Side-chain replacements in a nanobody against ferric uptake regulation protein

Target, ferric uptake regulation protein from Pseudomonadota: MNTLNIAFPLERSEVVSLLQHFKISPTRQRVEIAEFLFQRPQHLSAEKILDGVTRDGNRVSRATVYNTMGLFSNKGVVREVLIDRERVFYDSNPEVHQHLYNVDTGELTDVYDAEVEMIAEPELPEGLKIIDTDIVYKVTSK

Starting nanobody (VHH): DVQLVESGGGLVQPGGSLRLSCAASESISSYSYMAWYRQGPGEQRELVAVILVIGRANYADSVKGRFTISRDNAKNMVYLLMSNLRPEDTAVYYCNRLNRGPWGQGTQVTVSS

Backbone model:
Amino acid sequence: MNTLNIAFPLERSEVVSLLQHFKISPTRQRVEIAEFLFQRPQHLSAEKILDGVTRDGNRVSRATVYNTMGLFSNKGVVREVLIDRERVFYDSNPEVHQHLYNVDTGELTDVYDAEVEMIAEPELPEGLKIIDTDIVYKVTSK
Amino acid sequence: DVQLVESGGGLVQPGGSLRLSCAASESISSYSYMAWYRQGPGEQRELVAVILVIGRANYADSVKGRFTISRDNAKNMVYLLMSNLRPEDTAVYYCNRLNRGPWGQGTQVTVSS
């Protein structure tokens, strides 16, 4: 089975262009965080993002990482995946909206399933519309 | 809901070329990725090419060097230029937001002598 990875890694100039496209001022710290995020498809908590950016030799505060991930998610650069109040992941591919969460390992992975039919959306009260849908399948190893 | 309409398919001889088009019903500038998929008879849909909003593209090994994906964000269009077509490229081709429904009807490409 041939699988195609999305276009990663991005060069610094490409990261700057991506942020500008989404109307995000490409400050040094934002570019450093985005460079880390777009090295590969990944699903990371803010703490793992902080660890990775720091390991790359960059100085960013915890507050900067959390604020930046909120901004990136709000603008559509990444997708925020909420498991619960204490387990938030950021998916570098913002188009994927179905995930598997393994309760034994704590890992989040993408669902690519051409055979999955669209889930019927509920009828809504007047004055409401759906702006987004997230589906998380909670799974176990055993 | 965005609607995606694929067109430009047809019957072509091996070695031939086709240009597929995908018209979106709303702006695609906010979509980070757009992609082309294909599905042969009795097969699962497979990702063929992907393009980032800034123009960076990547391809499945089976089509690399023969296919070119492009996007025109101003016209809400995505294209797939296919050259040096082979019988194994025969499939229904779909564009999508990287496997994010809904899917269009697709456009049939048939490569046969």

The site comprised the target's N-terminal stretch, a helix running through E14, L18 and F22, and the segment from S92 to Q98. The nanobody's CDR1 lay between the helix and that segment, CDR2 met the helix and N-terminal stretch, and CDR3 reached target E95 and H97. Numbering is sequential along each chain rather than by an antibody scheme.

All structures and binding outcomes here were computed, and none came from an assay. Each step was compared with the parent sequence, meaning the best design up to that point.

1. S32->I in CDR1 ranked better and was carried forward. Serine had rested against target P94, with a backbone hydrogen bond to E95. Isoleucine instead reached target L18, F22 and V77, while binder Y33 picked up target F8. Filling this hydrophobic pocket probably outweighed the contacts given up.

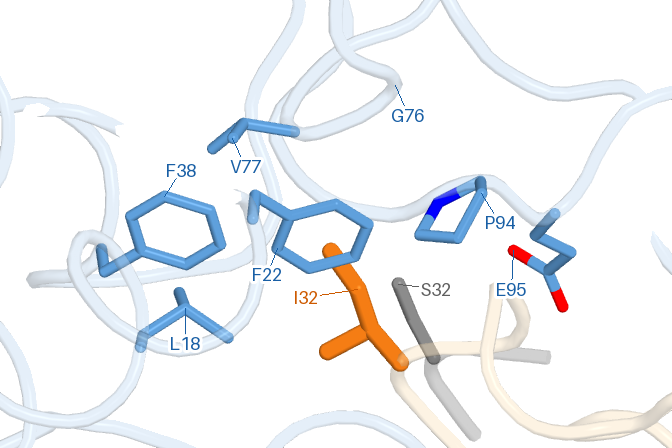
S32->I among target L18, F22, V77 and P94, with the old side chain gray, the new one orange and target residues blue. Here and below, any dashes link polar atoms that lie close in one sampled model; the discussion ignores those that don't recur across predictions.

2. Y33->R/V53->K/R56->P ranked far worse, and the complex could not be modelled reliably. In the parent sequence, Y33 had lain against target A7, F8 and P94, V53 against target H21, and R56 had formed a salt bridge with target E14. Adding charge at two packing positions or losing the salt bridge could each have hurt.

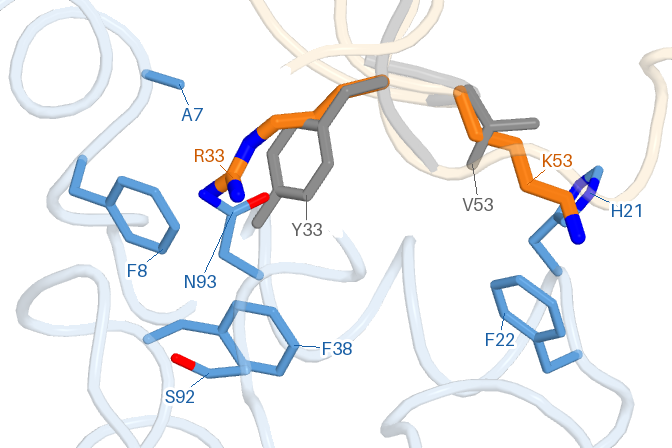
Y33->R and V53->K laid onto the parent's pose, near target A7, F8, H21 and F22.

3. R100->K in CDR3 left the ranking about the same and was not kept. Arginine had touched target H97 while sitting near the like charge of target R79. Lysine contacted target E95 and hydrogen-bonded to H97, but exchanging one positive side chain for another brought no net benefit.

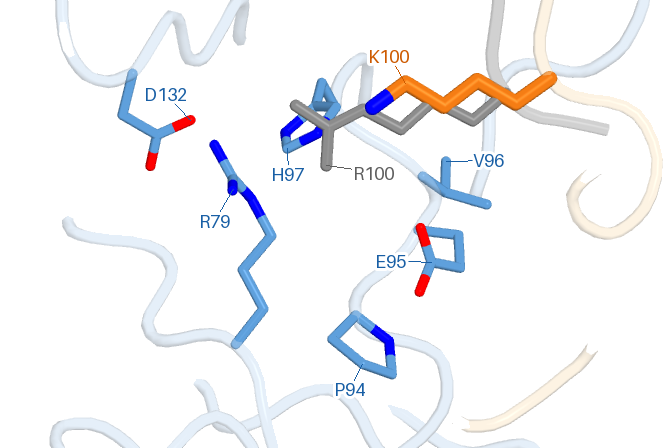
R100->K near target R79, E95, H97 and D132.

4. L98->S in CDR3 ranked better and joined the parent sequence. Leucine had leaned on target L4, whereas serine lay against target P94 and E95 and hydrogen-bonded to the P94 backbone. Binder Y33 and V50 took over the contact with target L4. A small polar residue may have suited the loop's exposed backbone while making room for L4 to settle elsewhere.

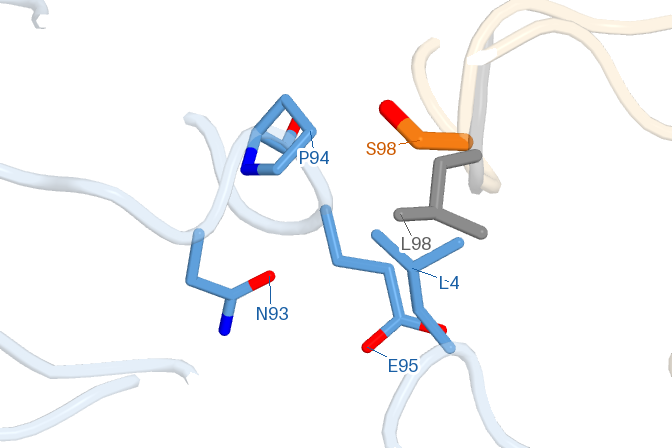
L98->S beside target L4, P94 and E95.

5. With G101->R in CDR3, the ranking was essentially unchanged, so glycine stayed. It had made no consistent contact, and arginine only grazed target E115, V116 and E117. The nearby acids were probably too loosely engaged to reward a positive charge.

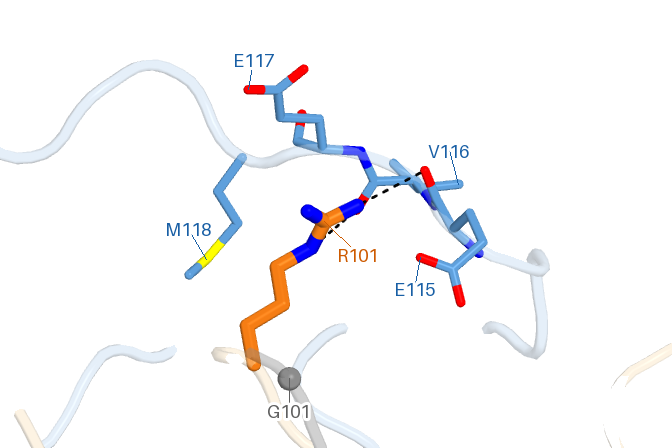
G101->R near target E115, V116 and E117.

6. S30->K/Y33->F/R100->E ranked better, and all three replacements were carried forward. Position 30 stayed at the fringe. F33 retained the contacts with target L4, A7 and F8, traded P94 for N93, and gave up tyrosine's hydrogen bond to the S92 backbone. E100 lost a salt bridge with target D132, but removed the like-charge pairing with target R79 and hydrogen-bonded to the backbone of target H97 and Q98. Backbone NH groups are good partners for a carboxylate, although this step could not credit any single replacement.

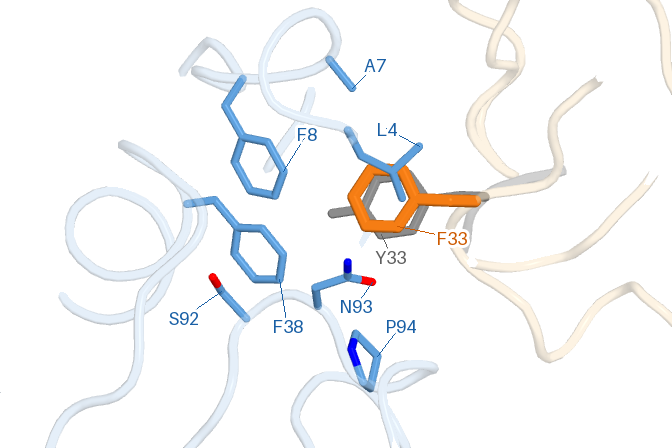
Y33->F among target L4, A7, F8, S92 and N93.

7. I32->A/V50->A/R56->A ranked far worse, leaving no dependable model of the complex. The alanines cut back I32 in its hydrophobic pocket, V50 against target L4, I6 and A7, and the R56 side chain that paired with target E14. The three appeared important as a group, with their individual shares unresolved.

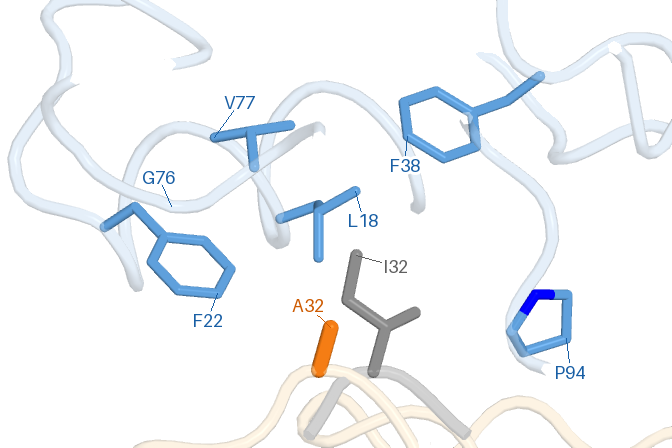
I32->A with target L18, F22, F38, V77 and P94.

8. K30->S/S98->L/E100->R, which restored three starting residues, ranked worse. Position 30 remained marginal. L98 returned to target L4, and binder F33 and V50 lost their hold on it. R100 made salt bridges with target E95 and D132, but again sat near R79 and lacked the bonds to the H97 and Q98 backbone. This fitted steps 4 and 6, and showed that added salt bridges did not guarantee a better design.

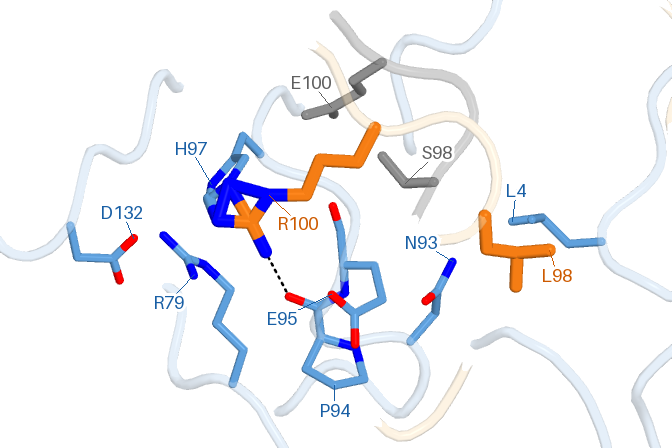
E100->R and S98->L near target L4, R79, E95, H97 and D132.

9. A35->I in CDR1 ranked about level with the parent sequence and was dropped. Alanine had only brushed target L4, and isoleucine met it fully. Binder S98 and E100 also gained hydrogen bonds to the target. The contacts did not explain why these additions brought no gain.

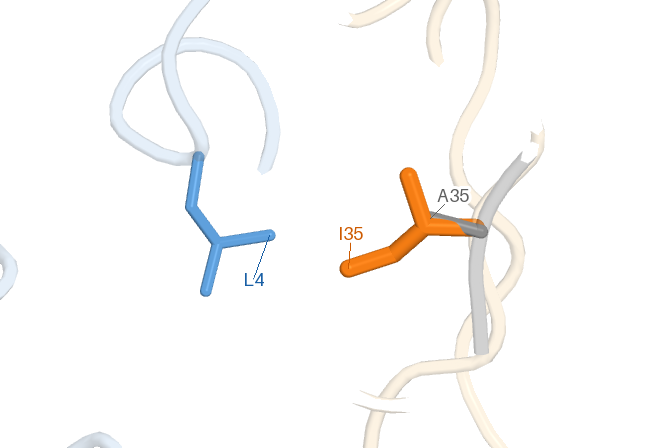
A35->I next to target L4.

10. V53->H in CDR2 ranked far worse, with no binding pose that could be trusted. Valine had sat against target H21 on the helix. A larger, more polar ring may not have fitted there, which would also be consistent with the result for the variant carrying K53 in step 2.

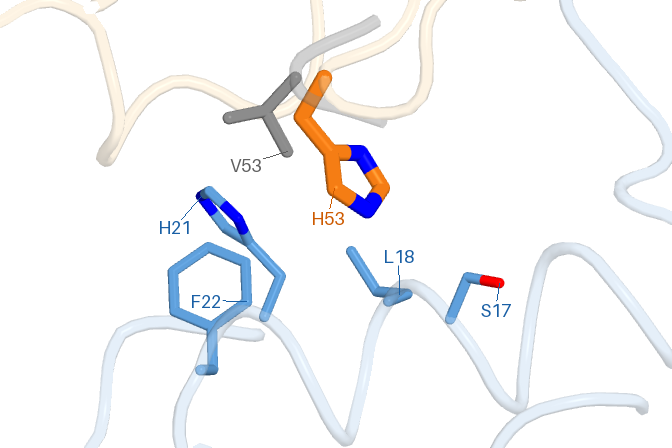
V53->H near target S17, L18, H21 and F22.

11. I32->W ranked far worse. Tryptophan kept most of isoleucine's pocket contacts, lost target V77 and added F8 and L10. However, binder F33 lost target A7 and F8, and binder V50 lost target L4. The bulky ring probably displaced the target's N-terminal stretch, suggesting that the pocket had a size limit.

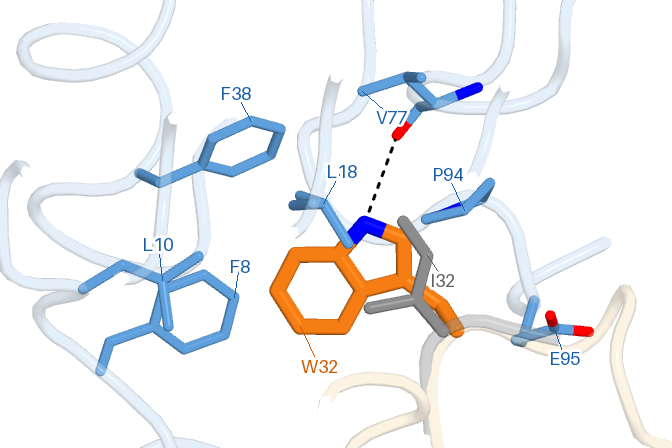
W at position 32 (I32->W) among target F8, L10, L18, F38, V77 and P94.

12. After I54->S in CDR2, the design ranked far worse and could not be placed on the target with confidence. Isoleucine had covered target E14, S17 and L18 along the helix. Serine was probably too small and polar to cover that surface, which includes the aliphatic part of the glutamate.

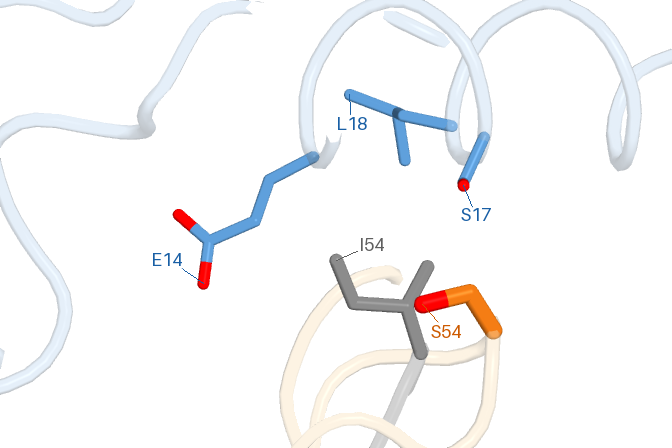
I54->S beside target E14, S17 and L18.

13. Y31->M/N58->S/E100->D made no real difference to the ranking and was not adopted. M31 touched target E95 as tyrosine had, and S58 preserved asparagine's hydrogen bond to the target I6 backbone. D100 still bonded to the backbone of target H97 and Q98. With those interactions conserved, either acid seemed acceptable at position 100.

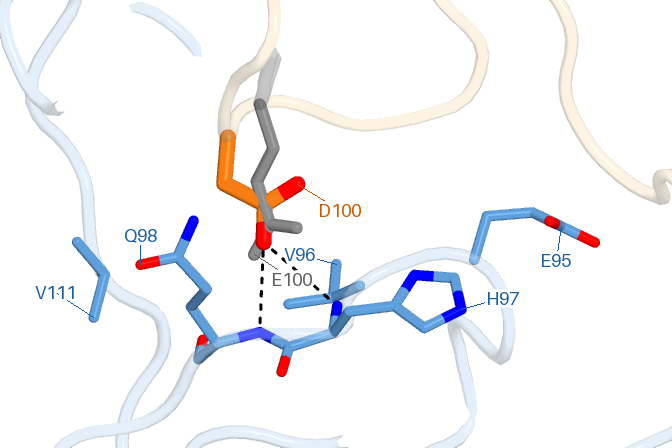
E100->D near target V96, H97 and Q98.

14. K30->Y/V50->F/P102->I ranked far worse. Y30 only skimmed target F22, and I102 met target E121 where proline had grazed M118. F50 kept just A7 of valine's target partners L4, I6 and A7. Binder L52 also lost target L10, and binder R56 its bond to the target P9 backbone. Crowding by F50 was a plausible cause, though it was not tested alone.

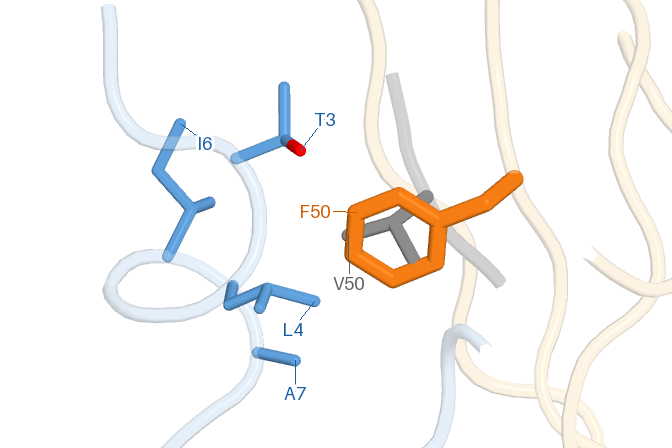
V50->F facing target T3, L4, I6 and A7.

15. Y31->E in CDR1 ranked much like the parent sequence, which was retained. Tyrosine's contact with target E95 disappeared and glutamate found no lasting partner, while binder Y37 gained a hydrogen bond to target T3. Together with step 13, this suggested that position 31 contributed little.

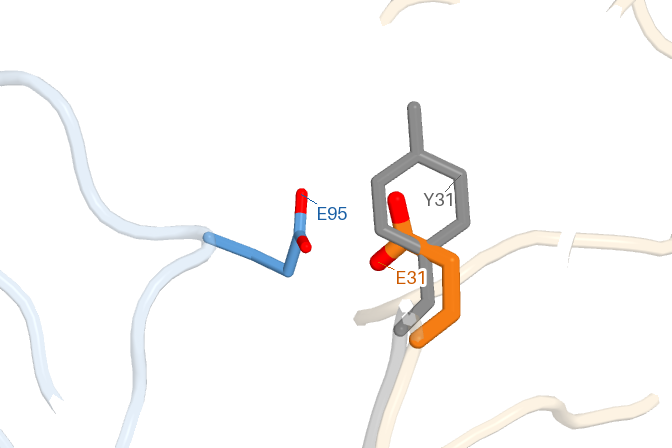
Y31->E near target E95.

16. L52->F in CDR2 ranked worse. Both side chains contacted target L10, but with phenylalanine, binder I54 lost target L18. Binder R56 also lost its bond to the target P9 backbone, despite closer contact with E14. The ring probably disturbed the fit of its CDR2 neighbours.

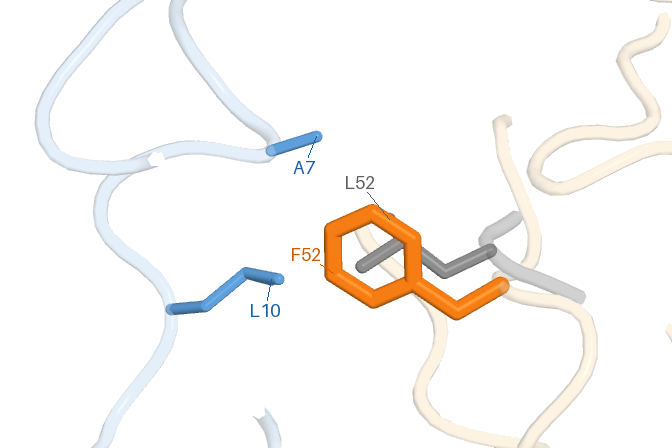
L52->F beside target A7 and L10.

17. K30->Y/R97->K/G101->D produced no clear change in ranking and was not kept. Y30 stayed peripheral, K97 lost arginine's salt bridge with target E95, and D101 gained contact with target M118. Binder Y37 again bonded to target T3. The salt bridge was either dispensable or offset by these gains. Tolerance of Y30 here also pointed toward V50->F or P102->I as the trouble in step 14.

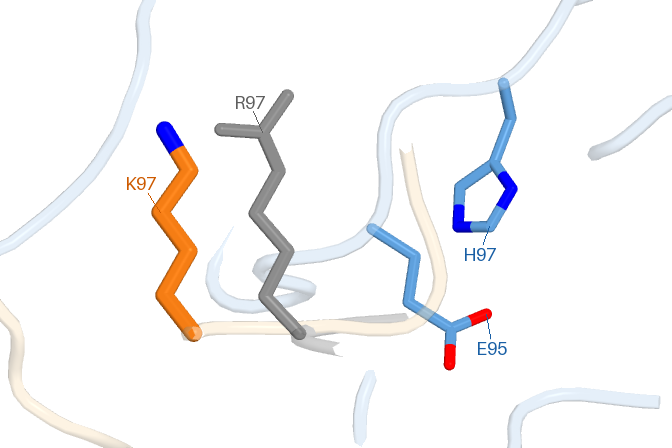
R97->K near target E95 and H97.

The best design was the one from step 6, carrying S30->K/S32->I/Y33->F/L98->S/R100->E. It ranked far better than the start, and its interface was predicted with confidence.

Final nanobody: DVQLVESGGGLVQPGGSLRLSCAASESISKYIFMAWYRQGPGEQRELVAVILVIGRANYADSVKGRFTISRDNAKNMVYLLMSNLRPEDTAVYYCNRSNEGPWGQGTQVTVSS

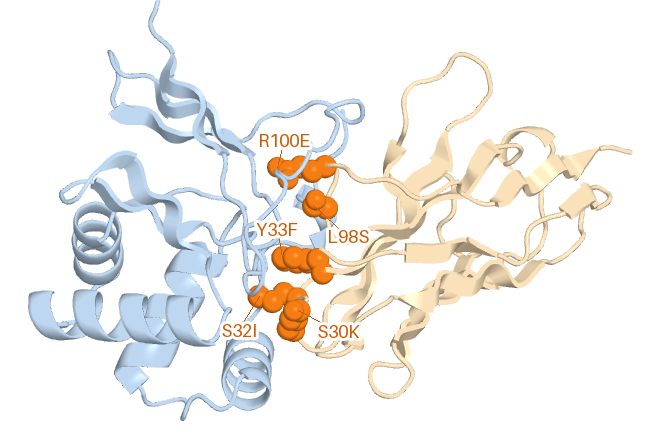
The whole final complex, with the target pale blue, the binder pale orange and side chains that differ from the start as orange spheres.

For this target, the predictions favored a closely fitted hydrophobic core. Binder position 32 was best served by a medium-sized aliphatic side chain in the pocket of target L18, F22, F38, V77 and P94, with an aromatic at 33 against target L4, A7 and F8. In CDR2, binder V50 and L52 fitted the N-terminal stretch, V53 and I54 covered the helix, and R56 paired with target E14. In CDR3, the predictions favored a small polar residue at 98 and, less certainly, an acid at 100 facing the target H97 and Q98 backbone.

Binder positions 30, 31, 35 and 101 accepted the changes tried without evident gain, at least in some combinations. The predictions argued against tryptophan at 32, phenylalanine at 52 and probably 50, a larger polar residue at 53, and a small polar one at 54. Bulk that cost neighbouring residues their contacts was consistently disfavored.